# Designing a minibinder against a DNA-binding protein from Nostocales

## The starting design and how it sits

The starting design is a helical minibinder of 93 residues, modelled against a DNA-binding protein from Nostocales. The target sequence may represent just one domain of that protein.

Target: MFPVSVIKPIDENLKYIVEKIETETSGLTVLAARQFGYTVIQNSLELTIKEPRKFNVLEEFIIRAAMEFNPPPTANDLASILGLDSVFVKSTIANLQSLQTLADTPQITVTAEGSLFYAQGSVPKPPYSVSIYAITDNLAGKITFQYESLEDVVIKQPDLAEFVNIEAKIPAISSLQLADIQEIIQSSNLPLHVPAEGKFVTDSKVKGITQTMDKNISLFVIYDGNQDKLNIQIRSGKEILEVATQKIEELYNSEKISLEELCQLSQETINLQREEIINQN

Starting binder: GRRRRKRRIKRLMKRLKELADELENSEDFTNEEAREQLRESRKRLSILIELLDDIDDDDFDDDVYDEFDRALKFEVRNFFSALRRNGGFFDFR

Here is the predicted structure of the unmutated complex.
């Protein structure tokens, strides 16, 4: 049993949101507002990113000649064709071979990778790694990425999981495709700019151990005087968690949760507030 | 330096122009549309060489180099496009 609220079970910290709810839509009255903690999963993630550079004109010629000449040219053939110092041409070829753009063979041919790079108009730089944190939030129903770890702090609020079982199906981090990872990067507003201009994530590795982290959320019981109906809304900060809201309302409508246990809102109080609102209107 | 890069890209422009001229006048180069493509490329390369010659060595910075590099890459692509349209391969001498 949670401590009984003295007058109205509205947490002081939430009054600004209560005001917003009641002023933005006519006929809504917030009967309860309570903060909870809930757990999210944090994983450390190492992303590998290829960021291409453009081919210079000598590289362009060498790649095109390797594609178009039959038989494929040697380094000496290319130096002769271009009228250039053979040491310079051979150095350029060796660099392209080390970048896996050209095959490591005396007759210069383009690799499968080289064909893809050429179609993009660029040769890859050596790939680089970025370390990020992936936050799997089953209540919000999504995965987000961020550079900083969540703070390891103790949340003094009651754990929402003690009162309700709200789950969203979220794929495991290790099962995400690279396209999914790039979508999450964009929706998380990370300034990695992938995919863009030939820049993309080529690998993703989960590092370290899975961590359980605590977050704050808020719950609101709202009487809609226009429809004579109670609604329950879950928020993270100002954002409504639509998936969680939908699920907790399903549980409420199925009589599987107690508002008195959840937010110290008795049926008597609900009835009195409902009658007062109806009689005043 | 700037002077060496300018000299090197000019040499490549002249060499590509020479290669285009050799293919344009080859008996084995029979596709007239591809021949016209090479002819127009030679004209553009002549203009690029003249523009490059009008630029002082001290003014040939990274931005100017990048513009000429881009223009020359376009002509390299046109050269190989014309070769492919003619259906021919480049024979070594």
């Amino acid at each position: 049993m949670f401590p009984v609220s003295v007058i109205k079970p509205i947490d002081e910290n939430l009054k600004y949101i209560v005001e917003k709810i009641e002023t933005e839509t006519s006929g809504l009255t917030v009967l309860a507002a309570r903060q909870f903690g809930y757990t999210v999963i944090q994983n450390s993630l190492e992303l590998t990113i290829k960021e291409p550079r453009k081919f210079n004109v000598l590289e362009e010629f060498i790649i095109r000649a390797a594609m178009e000449f039959n038989p494929p040219p040697t380094a000496n053939d290319l130096a002769s064709i271009l009228g250039l110092d053979s040491v310079f041409v051979k150095s350029t070829i060796a660099n392209l071979q080390s970048l896996q753009t050209l095959a490591d063979t005396p007759q210069i041919t383009v690799t499968a990778e080289g064909s893809l790079f050429y179609a993009q108009g660029s040769v890859p730089k050596p790939p680089y790694s970025v370390s990020i944190y992936a936050i799997t939030d089953n209540l919000a129903g999504k995965i987000t990425f961020q550079y900083e770890s969540l703070e390891d702090v103790v949340i003094k609020q009651p754990d929402l999981a003690e009162f309700v079982n709200i789950e969203a199906k979220i794929p495991a981090i290790s099962s995400l495709q690279l396209a999914d990872i790039q979508e999450i990067i964009q929706s998380s507003n990370l300034p990695l700019h992938v995919p863009a201009e030939g820049k993309f994530v080529t690998d993703s590795k989960v590092k370290g151990i899975t961590q359980t982290m605590d977050k704050n959320i808020s719950l609101f019981v709202i009487y809609d005087g226009n429809q004579d109906k109670l609604n329950i809304q879950i928020r993270s900060g100002k954002e409504i968690l639509e998936v969680a809201t939908q699920k907790i309302e399903e549980l409420y409508n199925s009589e599987k949760i107690s508002l008195e246990e959840l937010c110290q809102l008795s049926q008597e109080t609900i009835n009195l507030q409902r009658e007062e609102i109806i009689n005043q209107n | 330096g700037r002077r060496r890069r300018k000299r090197r890209i000019k040499r490549l422009m002249k060499r590509l122009k020479e290669l285009a001229d050799e293919l344009e006048n080859s008996e084995d180069f029979t596709n007239e549309e591809a021949r016209e493509q090479l002819r127009e490329s030679r004209k553009r390369l002549s203009i690029l060489i003249e523009l490059l010659d009008d630029i002082d060595d001290d003014d040939f910075d990274d931005d100017v180099y990048d513009e000429f590099d881009r223009a020359l890459k376009f002509e390299v692509r046109n050269f190989f496009s014309a070769l492919r349209r003619n259906g021919g391969f480049f024979d070594f001498r």

All structures and binding effects described here come from computation, and none from measurement.

The binder's first helix lays R8, L12, R15 and L19 over a largely nonpolar patch formed by target F61, I81, L82, L84 and F88. Its third helix, from D69 to R84, runs along target residues F55 to F69, mixing nonpolar packing with backbone hydrogen bonds and salt bridges. In the loop that follows, binder F89 touches target N70, and F92 touches target F69 and I81.

Each variant is built from the incumbent, the best design so far, and compared with it.

## R8Y and R15Y

Both replacements put tyrosine in the binder's first helix. R8 rests on target F88, while R15 lies against target I81 and L82 and hydrogen-bonds to the I81 backbone.

Under this variant, interaction with the target is predicted to be disfavoured, and the starting design stays. The model finds no reliable placement for the binder. A rigid ring may be unable to reproduce arginine's reach to the backbone, but the two replacements cannot be judged separately.

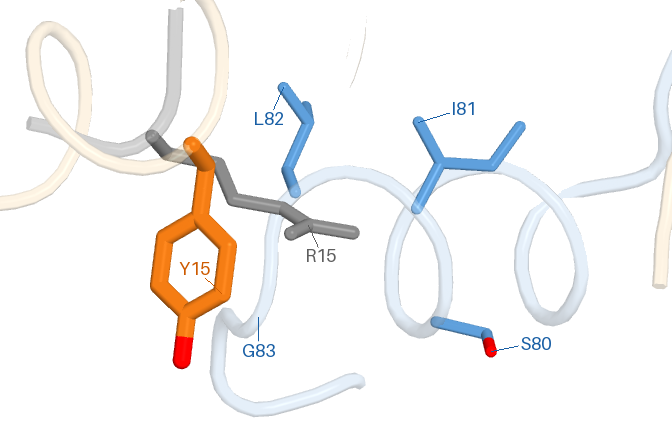
R15Y beside target S80, I81, L82 and G83, with the old side chain gray, the new one orange and target residues blue, as in all the close-ups. Each close-up shows one of several predicted models, with close polar atoms joined by dashes; the text follows the consensus of the predictions, so the two can differ.

## F80W and F92Y

Binder F80, in the third helix, nestles among target F61, R64, A65, E68 and F69. Loop residue F92 meets target F69 and I81. Both rings become larger and somewhat more polar.

The pair leaves the binder's predicted hold on the target looser than the incumbent's, and is dropped. No dependable bound structure emerges. Tryptophan may crowd a snug site, or the tyrosine hydroxyl may suit its nonpolar neighbours poorly.

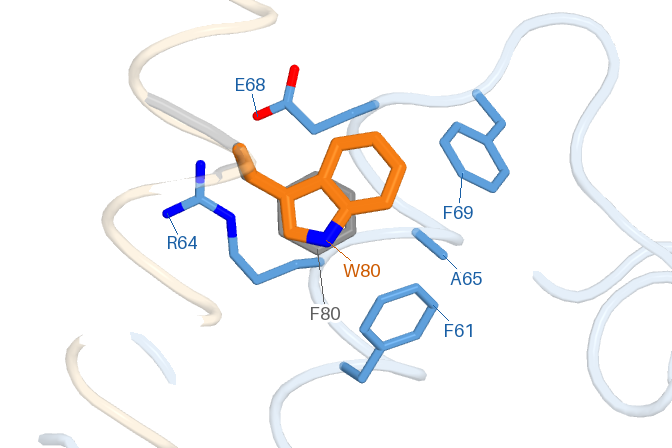
F80W, laid onto the earlier design's pose, among target F61, R64, A65, E68 and F69.

## D69V

Binder D69, in the third helix, hydrogen-bonds to the backbone of target V57. Valine is similar in size but nonpolar.

If D69V is applied, predicted binding goes down, so aspartate stays. The binder's position becomes uncertain. A carboxylate can accept a hydrogen bond from an exposed backbone NH, and valine's side chain cannot, which probably explains the loss.

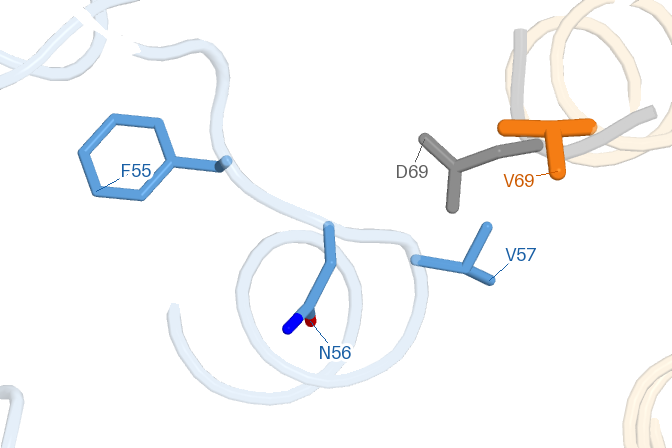
D69V beside target F55, N56 and V57.

## F89K

Binder loop residue F89 leans on target N70. The replacement trades an aromatic ring for a flexible, charged chain.

With F89K, predicted affinity increases, and this variant becomes the incumbent. K89 has no lasting contact with the target, but binder L83 now touches target F69. The benefit may be indirect, with lysine facing water and letting the end of the third helix settle closer.

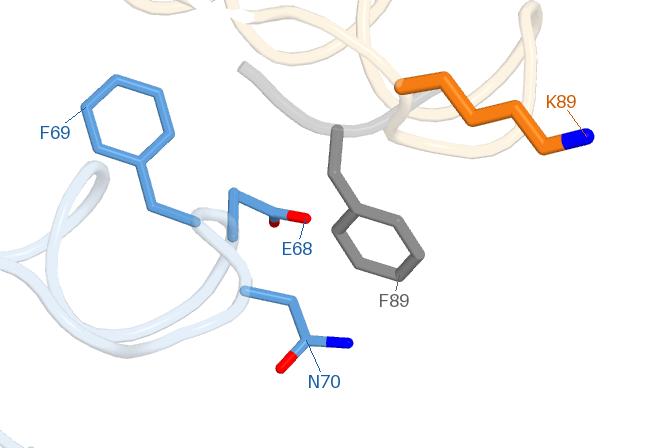
F89K with target E68, F69 and N70.

## F90P

The neighbouring binder residue, F90, makes no persistent contact with the target. Proline removes its ring and restricts the backbone.

Under F90P, interaction is predicted to be favoured, and the replacement is carried forward. P90 also stays clear of the target, so contacts do not explain the gain. A stiffer loop is one possibility.

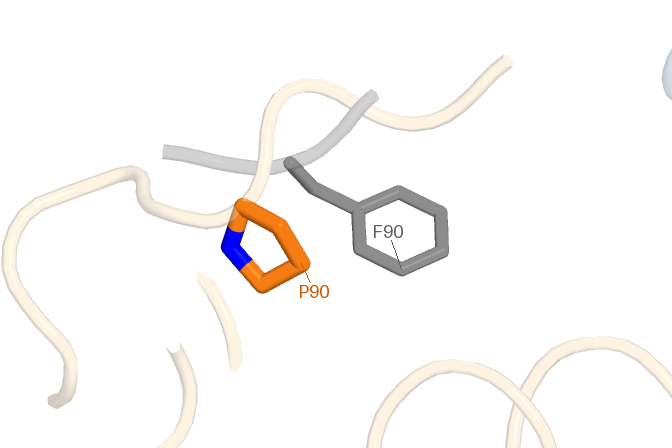
F90P, with no target residue close enough to be drawn.

## R84E

Binder R84, in the third helix, forms a salt bridge with target E68 while lying near the positive target R64. Glutamate reverses its charge.

R84E leaves the modelled hold looser, and is rejected. E84 now sits near the like charge of E68. Binder L12 gains contact with target L58, but binder V76 and L83 lose target E60 and F69, respectively. Turning the attraction to E68 into repulsion seems to outweigh any relief near R64.

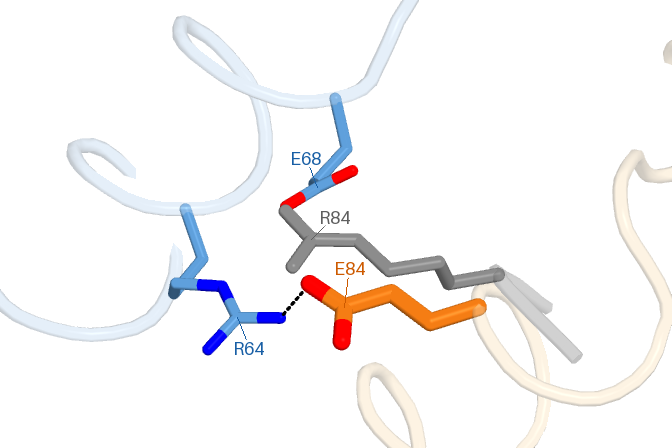
R84E with target R64 and E68.

## R15E

In the incumbent, binder R15 hydrogen-bonds to the backbone of target I81 and rests against L82. Here it alone changes, to a shorter, acidic residue.

If R15E is applied, predicted binding falls sharply, and arginine stays. The model cannot dock the binder with confidence. Arginine probably donates its hydrogen bond to a carbonyl oxygen, which glutamate would repel. The earlier tyrosine result is also consistent with a need for a long donor here.

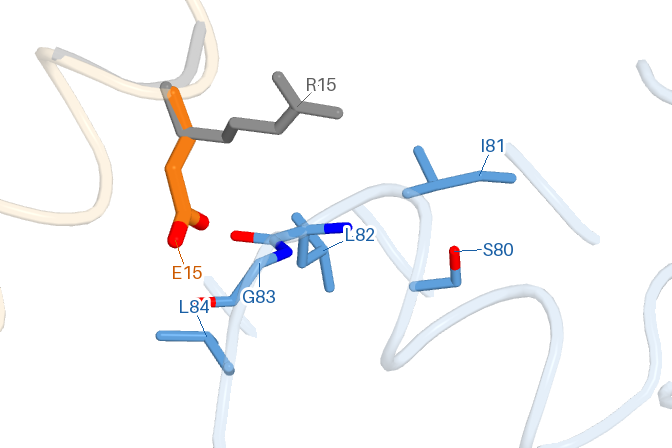
R15E, laid onto the earlier design's pose, beside target S80, I81, L82, G83 and L84.

## K73M

Binder K73, in the third helix, lies along target N56, V57 and E60 and hydrogen-bonds to the F55 backbone. Methionine keeps a long chain but lacks the charged amino group.

With K73M, computed affinity is far below the incumbent's, and the variant is discarded. No trustworthy pose is found. Packing alone appears insufficient: the backbone hydrogen bond, and perhaps the positive charge near E60, seem to matter.

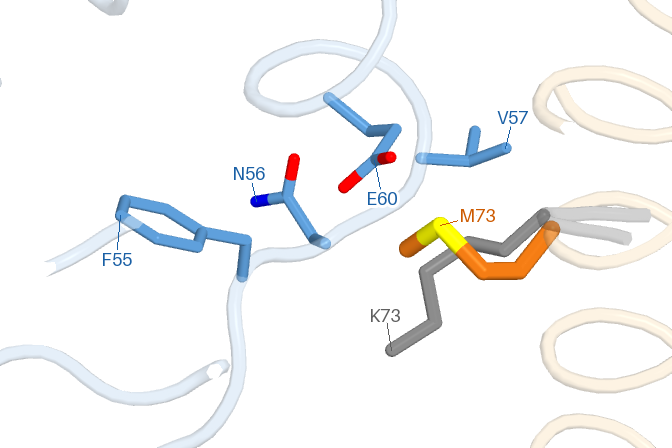
K73M beside target F55, N56, V57 and E60.

## F80P and R84N

These replacements alter the binder ring seated between target F61 and F69 and the arginine paired with target E68.

Under this variant, interaction is predicted to be strongly disfavoured, and neither replacement is kept. The bound arrangement is unresolved. Proline removes the ring and may distort the helix, while neutral asparagine cannot form the salt bridge. Either could account for the result.

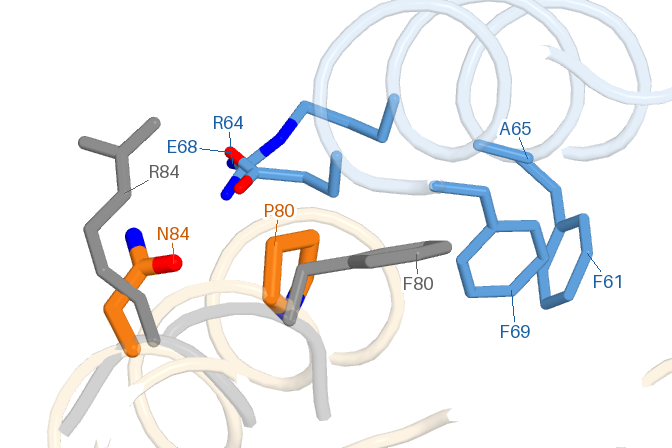
F80P and R84N, laid onto the earlier design's pose, with target F61, R64, A65, E68 and F69.

## R84E and K89F

The charge reversal at binder R84, the partner of target E68, is combined with a return to phenylalanine at binder K89, which has no stable target contact.

Together they leave the predicted hold much looser, so the incumbent stands. The model offers no convincing complex. The drop exceeds that for R84E alone, in keeping with the earlier preference for lysine at position 89.

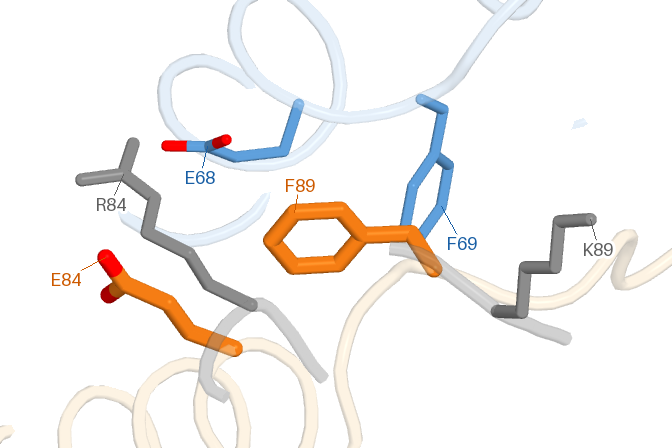
R84E and K89F with target E68 and F69.

## L12F and R84E

Binder L12, in the first helix, touches target L84. It is enlarged to phenylalanine, while binder R84, paired with target E68, again becomes glutamate.

If both are applied, predicted binding goes down steeply, and both are dropped. F12 reaches target V57, L58, F61 and L82, and E84 forms a salt bridge with target R64 but remains near E68. Binder V76 trades target E60 for V57, and binder L83 loses target F69.

Since R84E alone costs less, the larger ring probably adds to the penalty, perhaps by shifting the helices. Touching more of the target need not mean fitting it better.

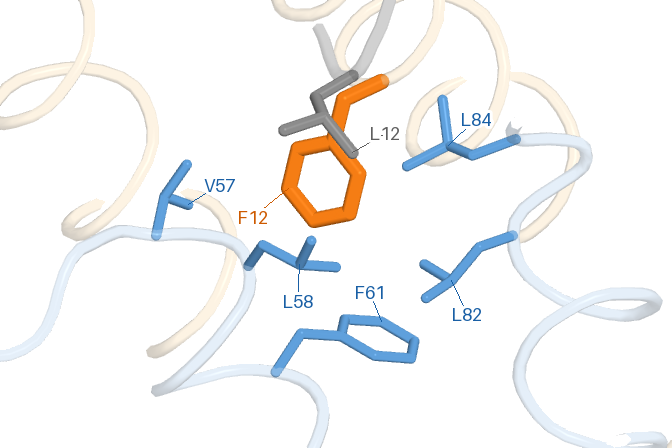
L12F among target V57, L58, F61, L82 and L84.

## R11Q and R70E

Binder R11, in the first helix, rests on target L84. Binder R70, in the third, has no regular partner on the target.

With this pair, predicted affinity increases, giving a new incumbent. Q11 no longer holds contact with the target, while E70 forms a salt bridge with target K54. That charge pairing is a plausible source of the gain, although neither replacement is tested alone.

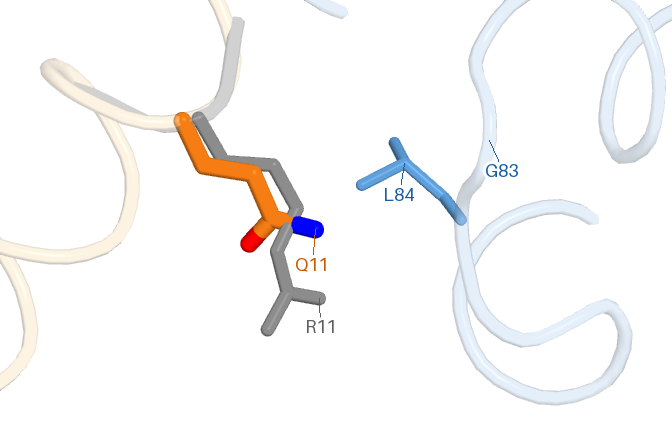
R11Q with target G83 and L84.

## L72A and L83Y

Both leucines belong to the binder's third helix: L72 touches target V57, and L83 touches target F69. One shrinks, and the other becomes aromatic.

Under this variant, interaction is predicted to be favoured, and both replacements are kept. A72 still meets V57, while Y83 spans target E68 and F69. Binder L12 also gains target L58, and binder F92 gains target F69. Alanine may allow a closer approach and tyrosine may cover more surface, but their shares are unknown.

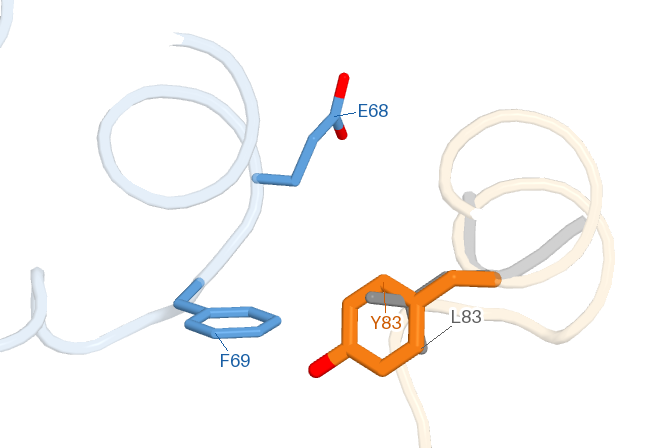
L83Y beside target E68 and F69.

## Y83H

Binder Y83, lying across target E68 and F69, is exchanged for a smaller aromatic residue.

Y83H leaves the expected hold looser, so tyrosine stays. H83 keeps contact with F69 but loses E68. This single replacement suggests that tyrosine's longer reach is useful.

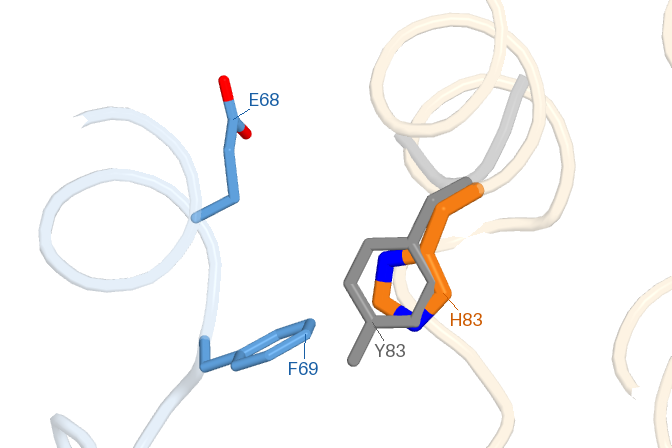
Y83H beside target E68 and F69.

## D54R and Y83I

Binder D54, in the second helix, has no sustained target contact. Its charge is reversed, and Y83, against target E68 and F69, becomes a branched aliphatic residue.

If these replacements are applied, predicted binding drops greatly, and the incumbent remains. R54 stays away from the target, and I83 only grazes F69. Binder R84 lies near the like charge of target R64, and binder R93 loses its packing against target D77. Losing the ring's coverage fits the histidine result, though D54R may contribute indirectly.

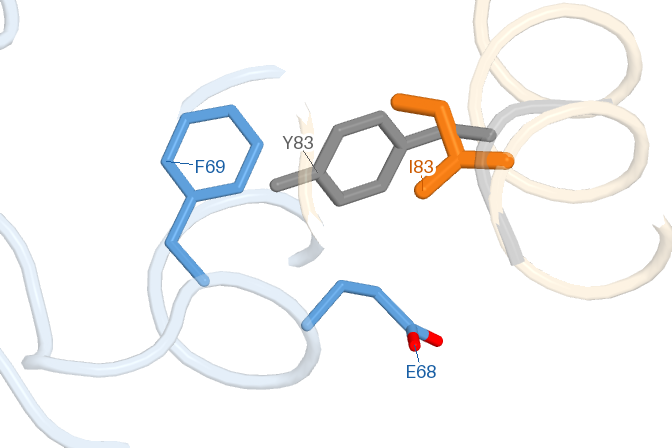
Y83I beside target E68 and F69.

## The final design

The best design carries R11Q, R70E, L72A, L83Y, F89K and F90P. It is predicted to bind far better than the starting design, with a confidently modelled interface.

Final binder: GRRRRKRRIKQLMKRLKELADELENSEDFTNEEAREQLRESRKRLSILIELLDDIDDDDFDDDVYDEFDEAAKFEVRNFFSAYRRNGGKPDFR

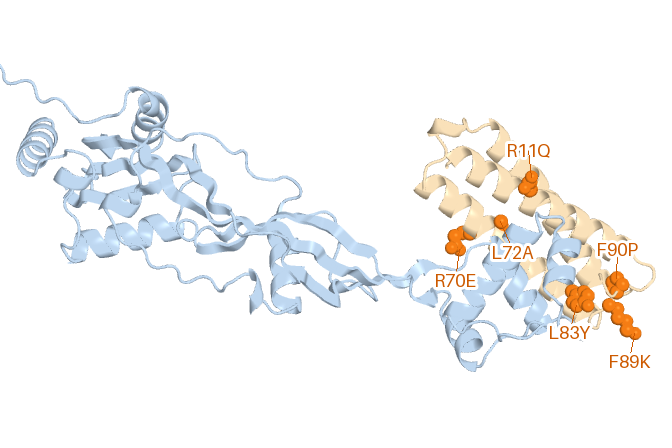
The whole final complex, with the target pale blue, the binder pale orange and side chains that differ from the start as orange spheres.

## What this target wants from a binder

The predictions favour a nonpolar core held in place by specific polar contacts. In the final model, binder L12, L16, L19, A72 and V76 cover target V57, L58, F61, I81 and L84. Binder F80 sits between target F61 and F69, and Y83 and F92 also meet F69. Position 83 does best with a ring long enough to reach target E68.

The target's exposed backbone appears to need partners: a long donor at binder 15 for I81, an acceptor at 69 for V57, and lysine at 73 for F55. Charges should be complementary, with binder E70 facing target K54 and binder R77, R84 and R93 facing target E60, E68 and D77. Of these pairings, only R84 is tested alone. In the binder's loop, lysine at 89 and proline at 90 are preferred to phenylalanine, despite making no lasting target contact.

The predictions argue against removing the backbone hydrogen bonds, placing an acid at 84, or shortening the side chain at 83. Less certainly, because these replacements come in pairs, they also discourage extra bulk at 12, tyrosine at 8 or 92, and tryptophan or proline at 80.